Interviewer: What surface does the binder cover on this target, a BLUF domain-containing protein from Sphingobacteriaceae?

Designer: It covers part of a beta sheet, a helix and nearby loops, a mix of hydrophobic side chains and polar groups.

Interviewer: The target sequence is: MYNIIYISTSSQFFDDYTLASILEASRENNKQVNVTGILLYADGTFLQVLEGEKEDVEYIFNKIICDFRHSNIIELVKGPVKNRIFVEWAMGFASANADVLQEFEGYVNPAELRFISDESHTAAMILLQSFVQNNRMN

The starting nanobody, numbered sequentially along its chain, is: QVQLQESGGGLVQPGGSLRLSCAASGSIEDIELLGWYRQPPGKQREWVATIFSSGYLLYADSVKGRFAISRDNAKNTVYLQMNDLKPEDTAVYYCNAATNDEESWGQGTQVTVSS

How are designs judged?

Designer: Structures and effects on binding all come from computer modelling, not measurement. Each design is compared with the template, the best so far.

Interviewer: What about the binder mutations Y56F and E103H?

Designer: Tyr56 in CDR2 rests on target Ile7, Ile74 and Leu76, while Glu103 in CDR3 hydrogen-bonds to target His121 and touches Ile126. The design ranks far worse. No reliable binding pose emerges, and either mutation could be responsible.

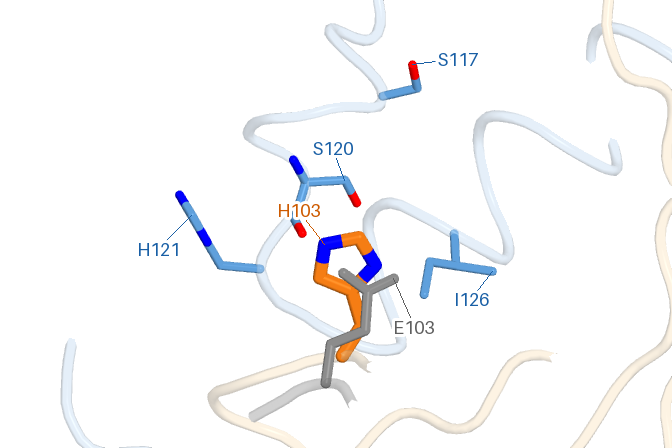
E103H near target His121 and Ile126, with the old side chain gray, the new one orange and target residues blue. Only one of the repeated predictions is pictured each time, with dashes for its possible hydrogen bonds; some don't hold up in repeat predictions, and the text doesn't count them.

Interviewer: And Y56F with N100T?

Designer: Besides removing Tyr56's hydroxyl, this replaces CDR3's Asn100, which hydrogen-bonds to target Asn3 and the Pro80 backbone and touches Val81. It ranks far worse, with no dependable pose. Threonine may not reach those partners, though Y56F could also explain it.

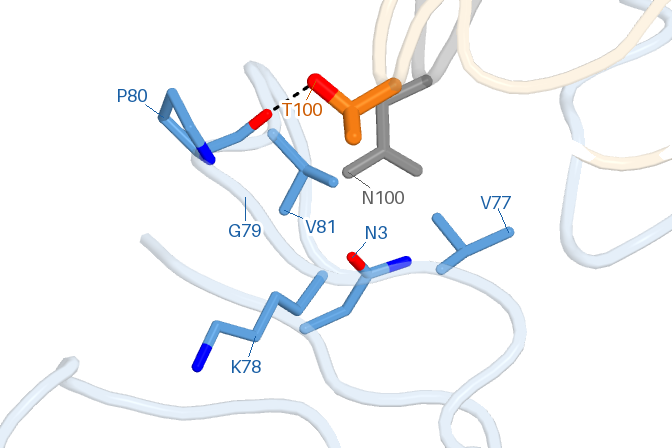
N100T near target Asn3, Pro80 and Val81.

Interviewer: What happens with N100S and D101V?

Designer: Next to Asn100, the binder's Asp101 lies against target Val81 and Lys82, bonding to the latter's backbone. The pair ranks far worse and cannot be placed with confidence. Losing polar groups that fasten CDR3 to this loop is a plausible cause.

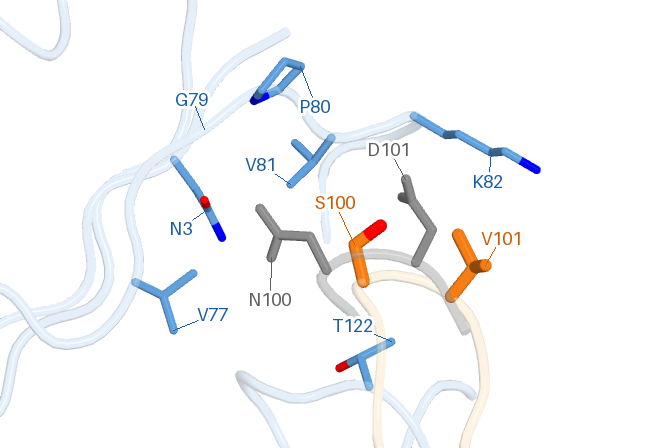
N100S and D101V near target Asn3, Val81 and Lys82.

Interviewer: How about S54L and Y56V, both in CDR2?

Designer: Ser54 grazes target Ile74, Glu75 and Leu76, beside Tyr56's patch. This ranks far worse, leaving the pose uncertain. Valine may cover the patch less well than a ring, or leucine may crowd the strand.

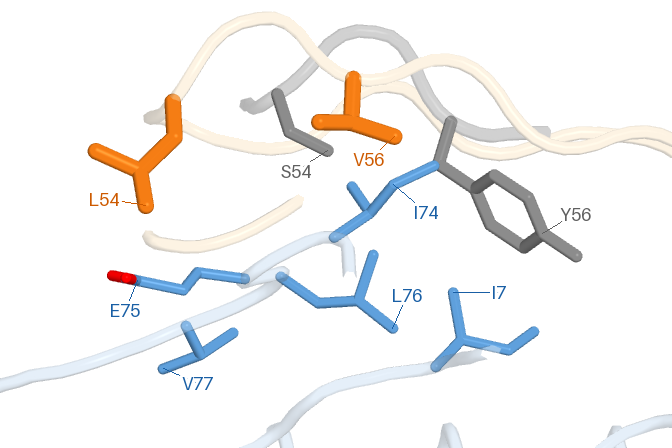
Y56V and S54L near target Ile7, Ile74, Glu75 and Leu76.

Interviewer: And T99D alone?

Designer: Thr99 in CDR3 bonds backbone to backbone with target Ala123. The design ranks about the same, so the template stays. Asp99 only brushes target Thr122, and binder Glu32 and Ala98 lose packing on target Val77 and Ala123, respectively. Threonine itself seems dispensable.

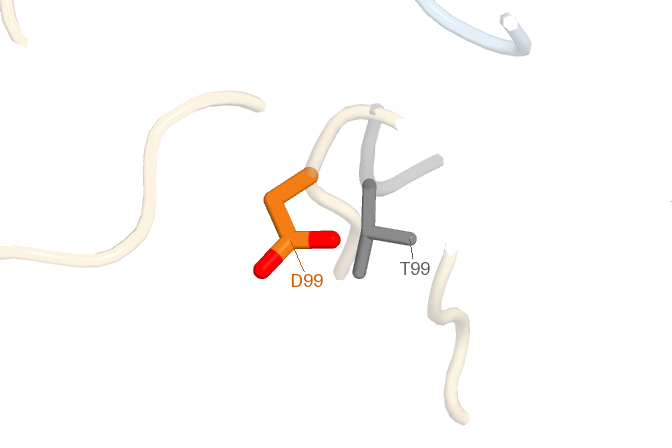
T99D, with no target residue close enough to draw.

Interviewer: What about T99Y?

Designer: Replacing that same backbone-bonded threonine with tyrosine ranks far worse. No clear pose is predicted. Since aspartate is tolerated, the ring is probably too bulky for this part of the loop.

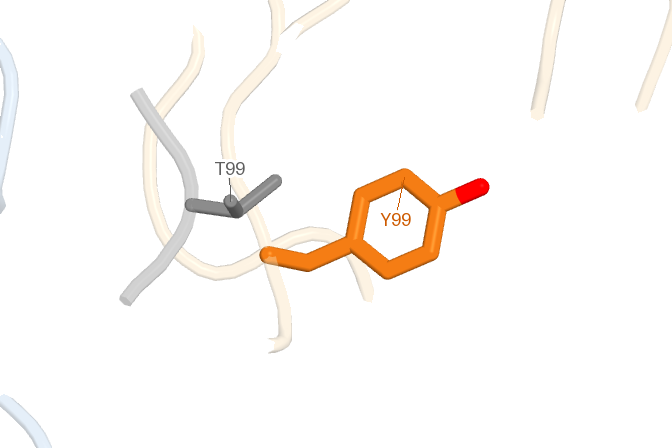
T99Y, with no target residue close enough to draw.

Interviewer: And T99Y together with E103Y?

Designer: The old residues meet target Ala123, His121 and Ile126. This combination ranks far worse and has no settled pose. T99Y does that alone, so it says little about Tyr103.

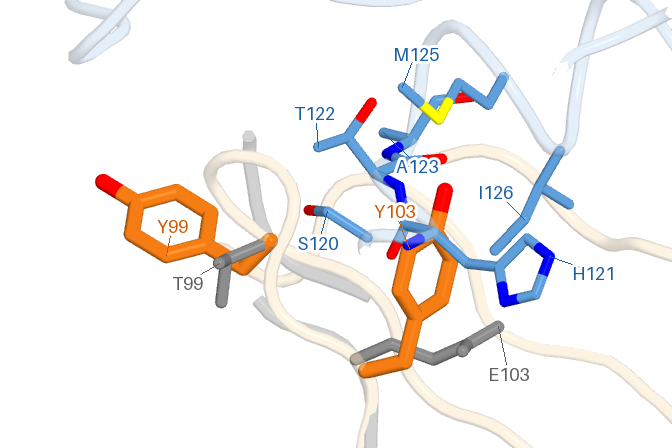
E103Y and T99Y laid onto the template's pose, near target His121, Ala123 and Ile126.

Interviewer: Suppose E103Y comes with S53V?

Designer: Ser53 in CDR2 skims target Leu76, while Glu103 holds target His121. The result ranks far worse, without a trustworthy pose. A large ring at 103 may be hard to accommodate, but valine's part is unknown.

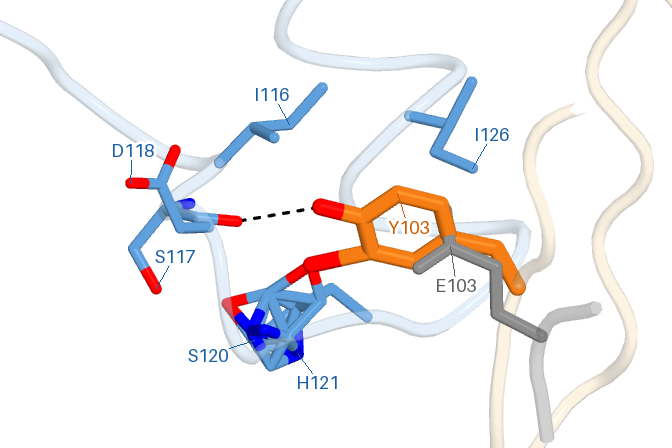
E103Y near target Ser120, His121 and Ile126.

Interviewer: What do Y56I and T99R do?

Designer: They replace the ring on target Ile7, Ile74 and Leu76 and the threonine beside target Ala123. The design ranks far worse, and its placement is unclear. Arginine may be too large, as tyrosine seems to be, and branched isoleucine may substitute poorly for a flat ring.

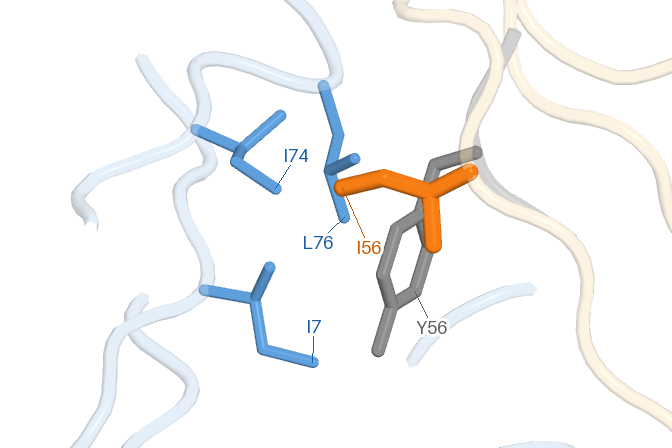
Y56I laid onto the template's pose, near target Ile7, Ile74 and Leu76.

Interviewer: How about E32Q with L58M?

Designer: Glu32 in CDR1 sits against target Val77 and Ala123, and Leu58 in CDR2 lightly contacts target Leu127, Ser130 and Asn134. This ranks far better and becomes the template. Gln32 keeps its packing and bonds to the target's Lys78 backbone, while Met58 settles against target Ser130, Phe131 and Asn134. Hydrogen bonds also appear elsewhere, to target Asn134 and Gly79. An amide can donate a hydrogen bond where glutamate cannot, and flexible methionine may fit the helix better, but their contributions cannot be separated.

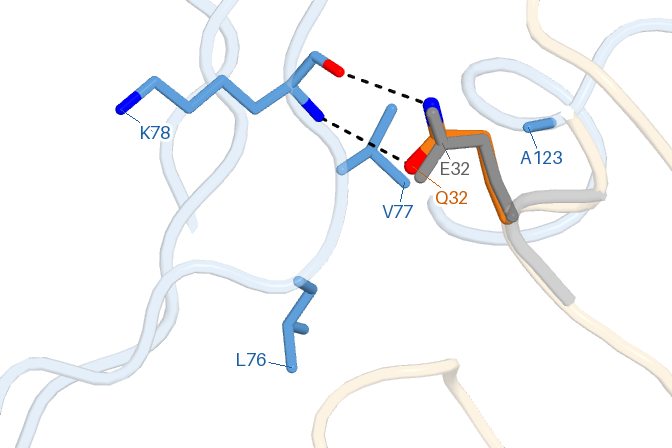
E32Q near target Val77, Lys78 and Ala123.

Interviewer: And S54N?

Designer: Ser54 only just reaches the target strand around Glu75. The ranking is essentially unchanged, so the mutation is not kept. Asn54 bonds to that glutamate's backbone, but binder Met58 leaves target Ser130 and Phe131, so gains and losses may cancel.

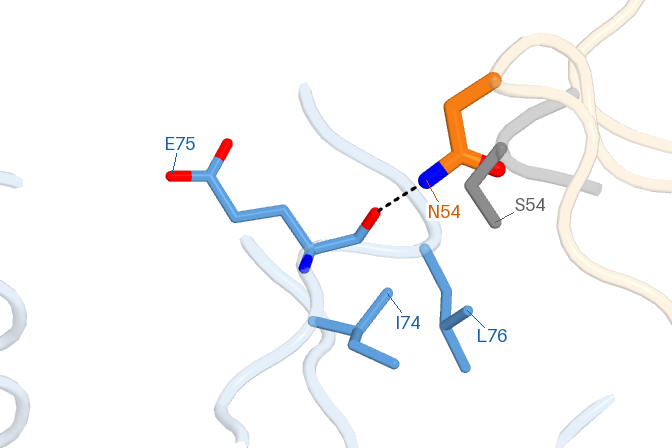
S54N near target Ile74, Glu75 and Leu76.

Interviewer: What about E103G?

Designer: In this template, Glu103 bonds to target His121 through both backbone and side chain, and leans on it and Ile126. Glycine ranks better and is carried forward. The backbone bond survives, and framework residues Tyr37 and Arg45 gain bonds to target Ser130 and Gln133. Removing the side chain may let the framework settle against the helix.

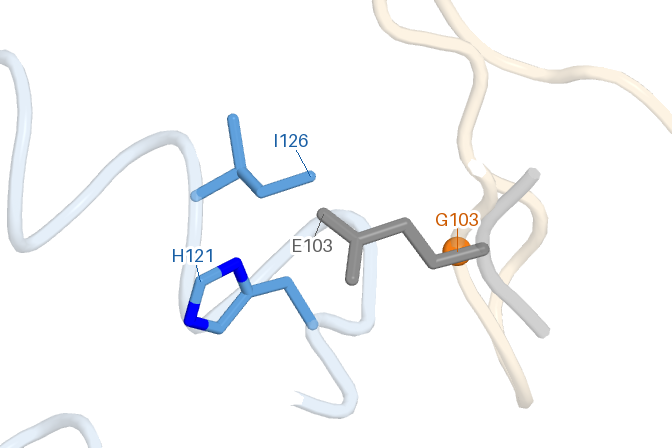
E103G near target His121 and Ile126.

Interviewer: And Y56L with G103P?

Designer: Tyr56 covers target Ile74 and Leu76, and Gly103 has its backbone bond to target His121. This design ranks far worse, with no convincing pose. Proline restricts the backbone and lacks an amide hydrogen, which could break that bond; losing the ring may also matter.

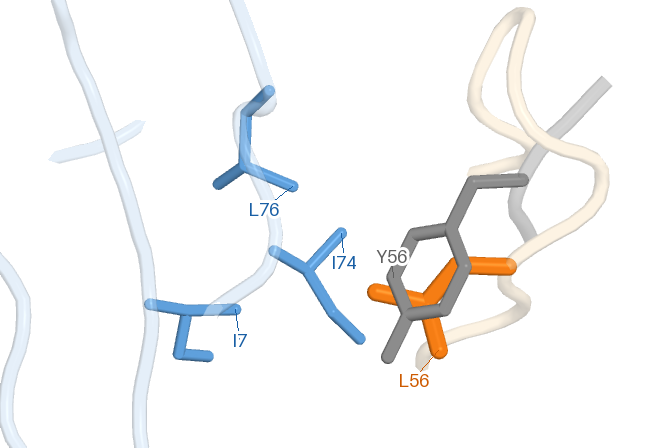
Y56L near target Ile7, Ile74 and Leu76.

Interviewer: What does L33V do?

Designer: Leu33 in CDR1 nestles against target Ala123 and Leu127. Valine ranks far worse. It touches target Ala123 and Ile126, but the binder's bonds from Gln32, Tyr37 and Arg45 disappear, despite some new contacts. The shorter side chain probably shifts how the binder sits on the helix.

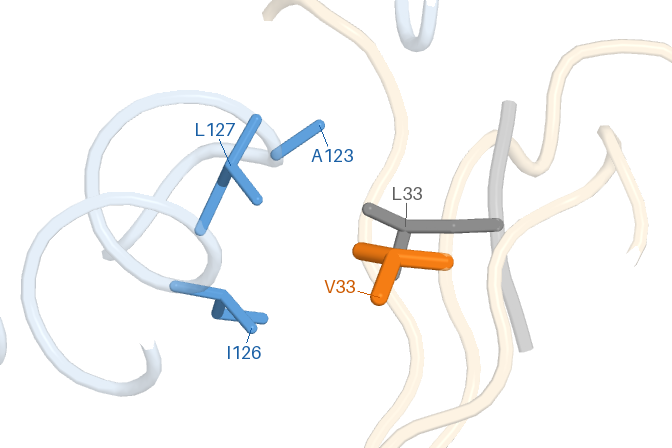
L33V near target Ala123, Ile126 and Leu127.

Interviewer: How about S53R with S54N?

Designer: Neither serine has a lasting target contact in this template. The pair ranks better and is kept. Asn54 bonds to the target's Glu75 backbone, and binder Asn96 gains contacts with target His121 and Ile126. Arg53 finds no stable partner, so contacts don't explain its role. S54N alone is neutral on an earlier template, which leaves the credit uncertain.

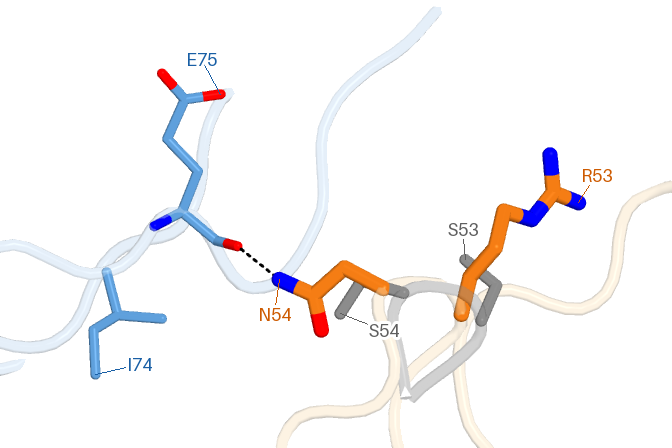
S54N and S53R near target Ile74 and Glu75.

Interviewer: And A98L with G103Y?

Designer: Ala98 in CDR3 touches target Ala123, near Gly103's bond to target His121. Enlarging both ranks far worse and yields no reliable pose. Crowding near the start of the helix is a likely cause.

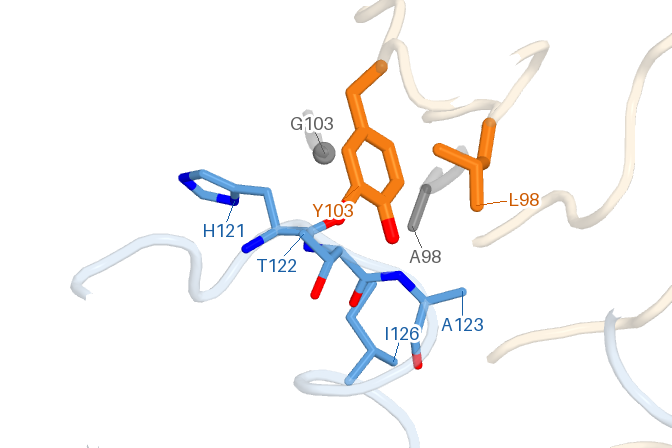
G103Y and A98L near target His121, Ala123 and Ile126.

Interviewer: What about N96S and D101G?

Designer: In CDR3, Asn96 bonds to target His121 and touches Ile126, while Asp101 holds target Lys82. The design ranks far worse. Ser96 keeps the bond but loses the packing, and Gly101 merely grazes target Thr122. Bonds from binder Gln32, Tyr37 and Arg45 also vanish, suggesting that trimming CDR3 unsettles the wider interface.

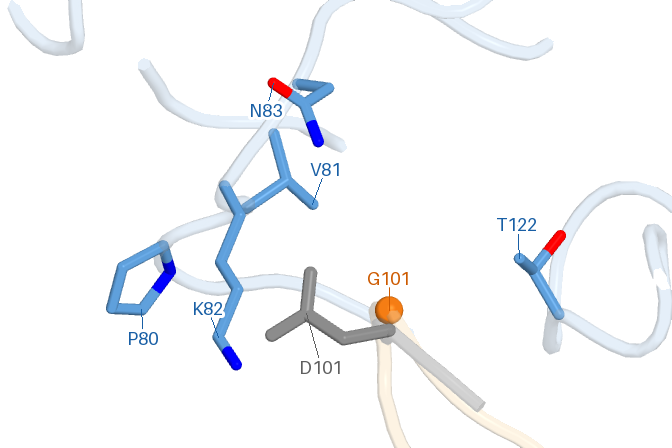
D101G near target Val81, Lys82 and Thr122.

Interviewer: Which design is best overall?

Designer: The one carrying E32Q, S53R, S54N, L58M and E103G. It ranks far better than the start, with a confidently predicted interface.

Its sequence is: QVQLQESGGGLVQPGGSLRLSCAASGSIEDIQLLGWYRQPPGKQREWVATIFRNGYLMYADSVKGRFAISRDNAKNTVYLQMNDLKPEDTAVYYCNAATNDEGSWGQGTQVTVSS

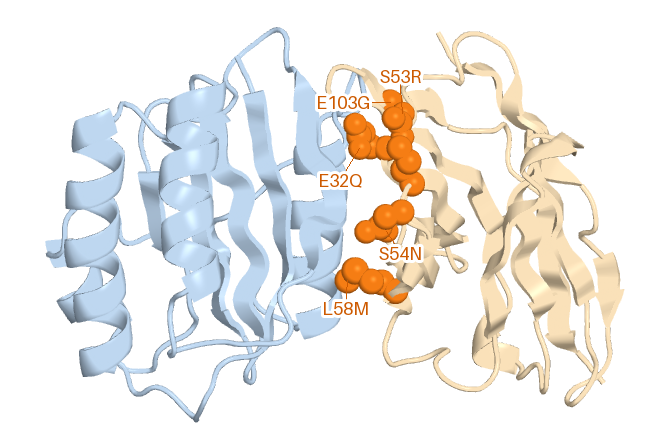
The final complex, target pale blue and binder pale orange, with side chains that differ from the start as orange spheres.

Interviewer: What does this target want from a binder?

Designer: The predictions favor hydrophobic cover bordered by hydrogen bonds to the target's backbone. Binder Phe52, Tyr56 and Met58 cover the sheet around target Leu76, with Met58 now on Ile7 and Leu76 rather than the helix. Polar Gln32, Asn54, Asn100 and Asp101 bond to the target backbone between Glu75 and Lys82. Against the helix, the predictions favor leucine at binder position 33 and glycine at 103, supported by Tyr37, Trp47 and Asn96.

They disfavor valine at 33 and tyrosine at 99. Replacing binder Tyr56, Asn100 or Asp101, or putting a ring at 103, also looks risky, although that evidence comes only from paired mutations.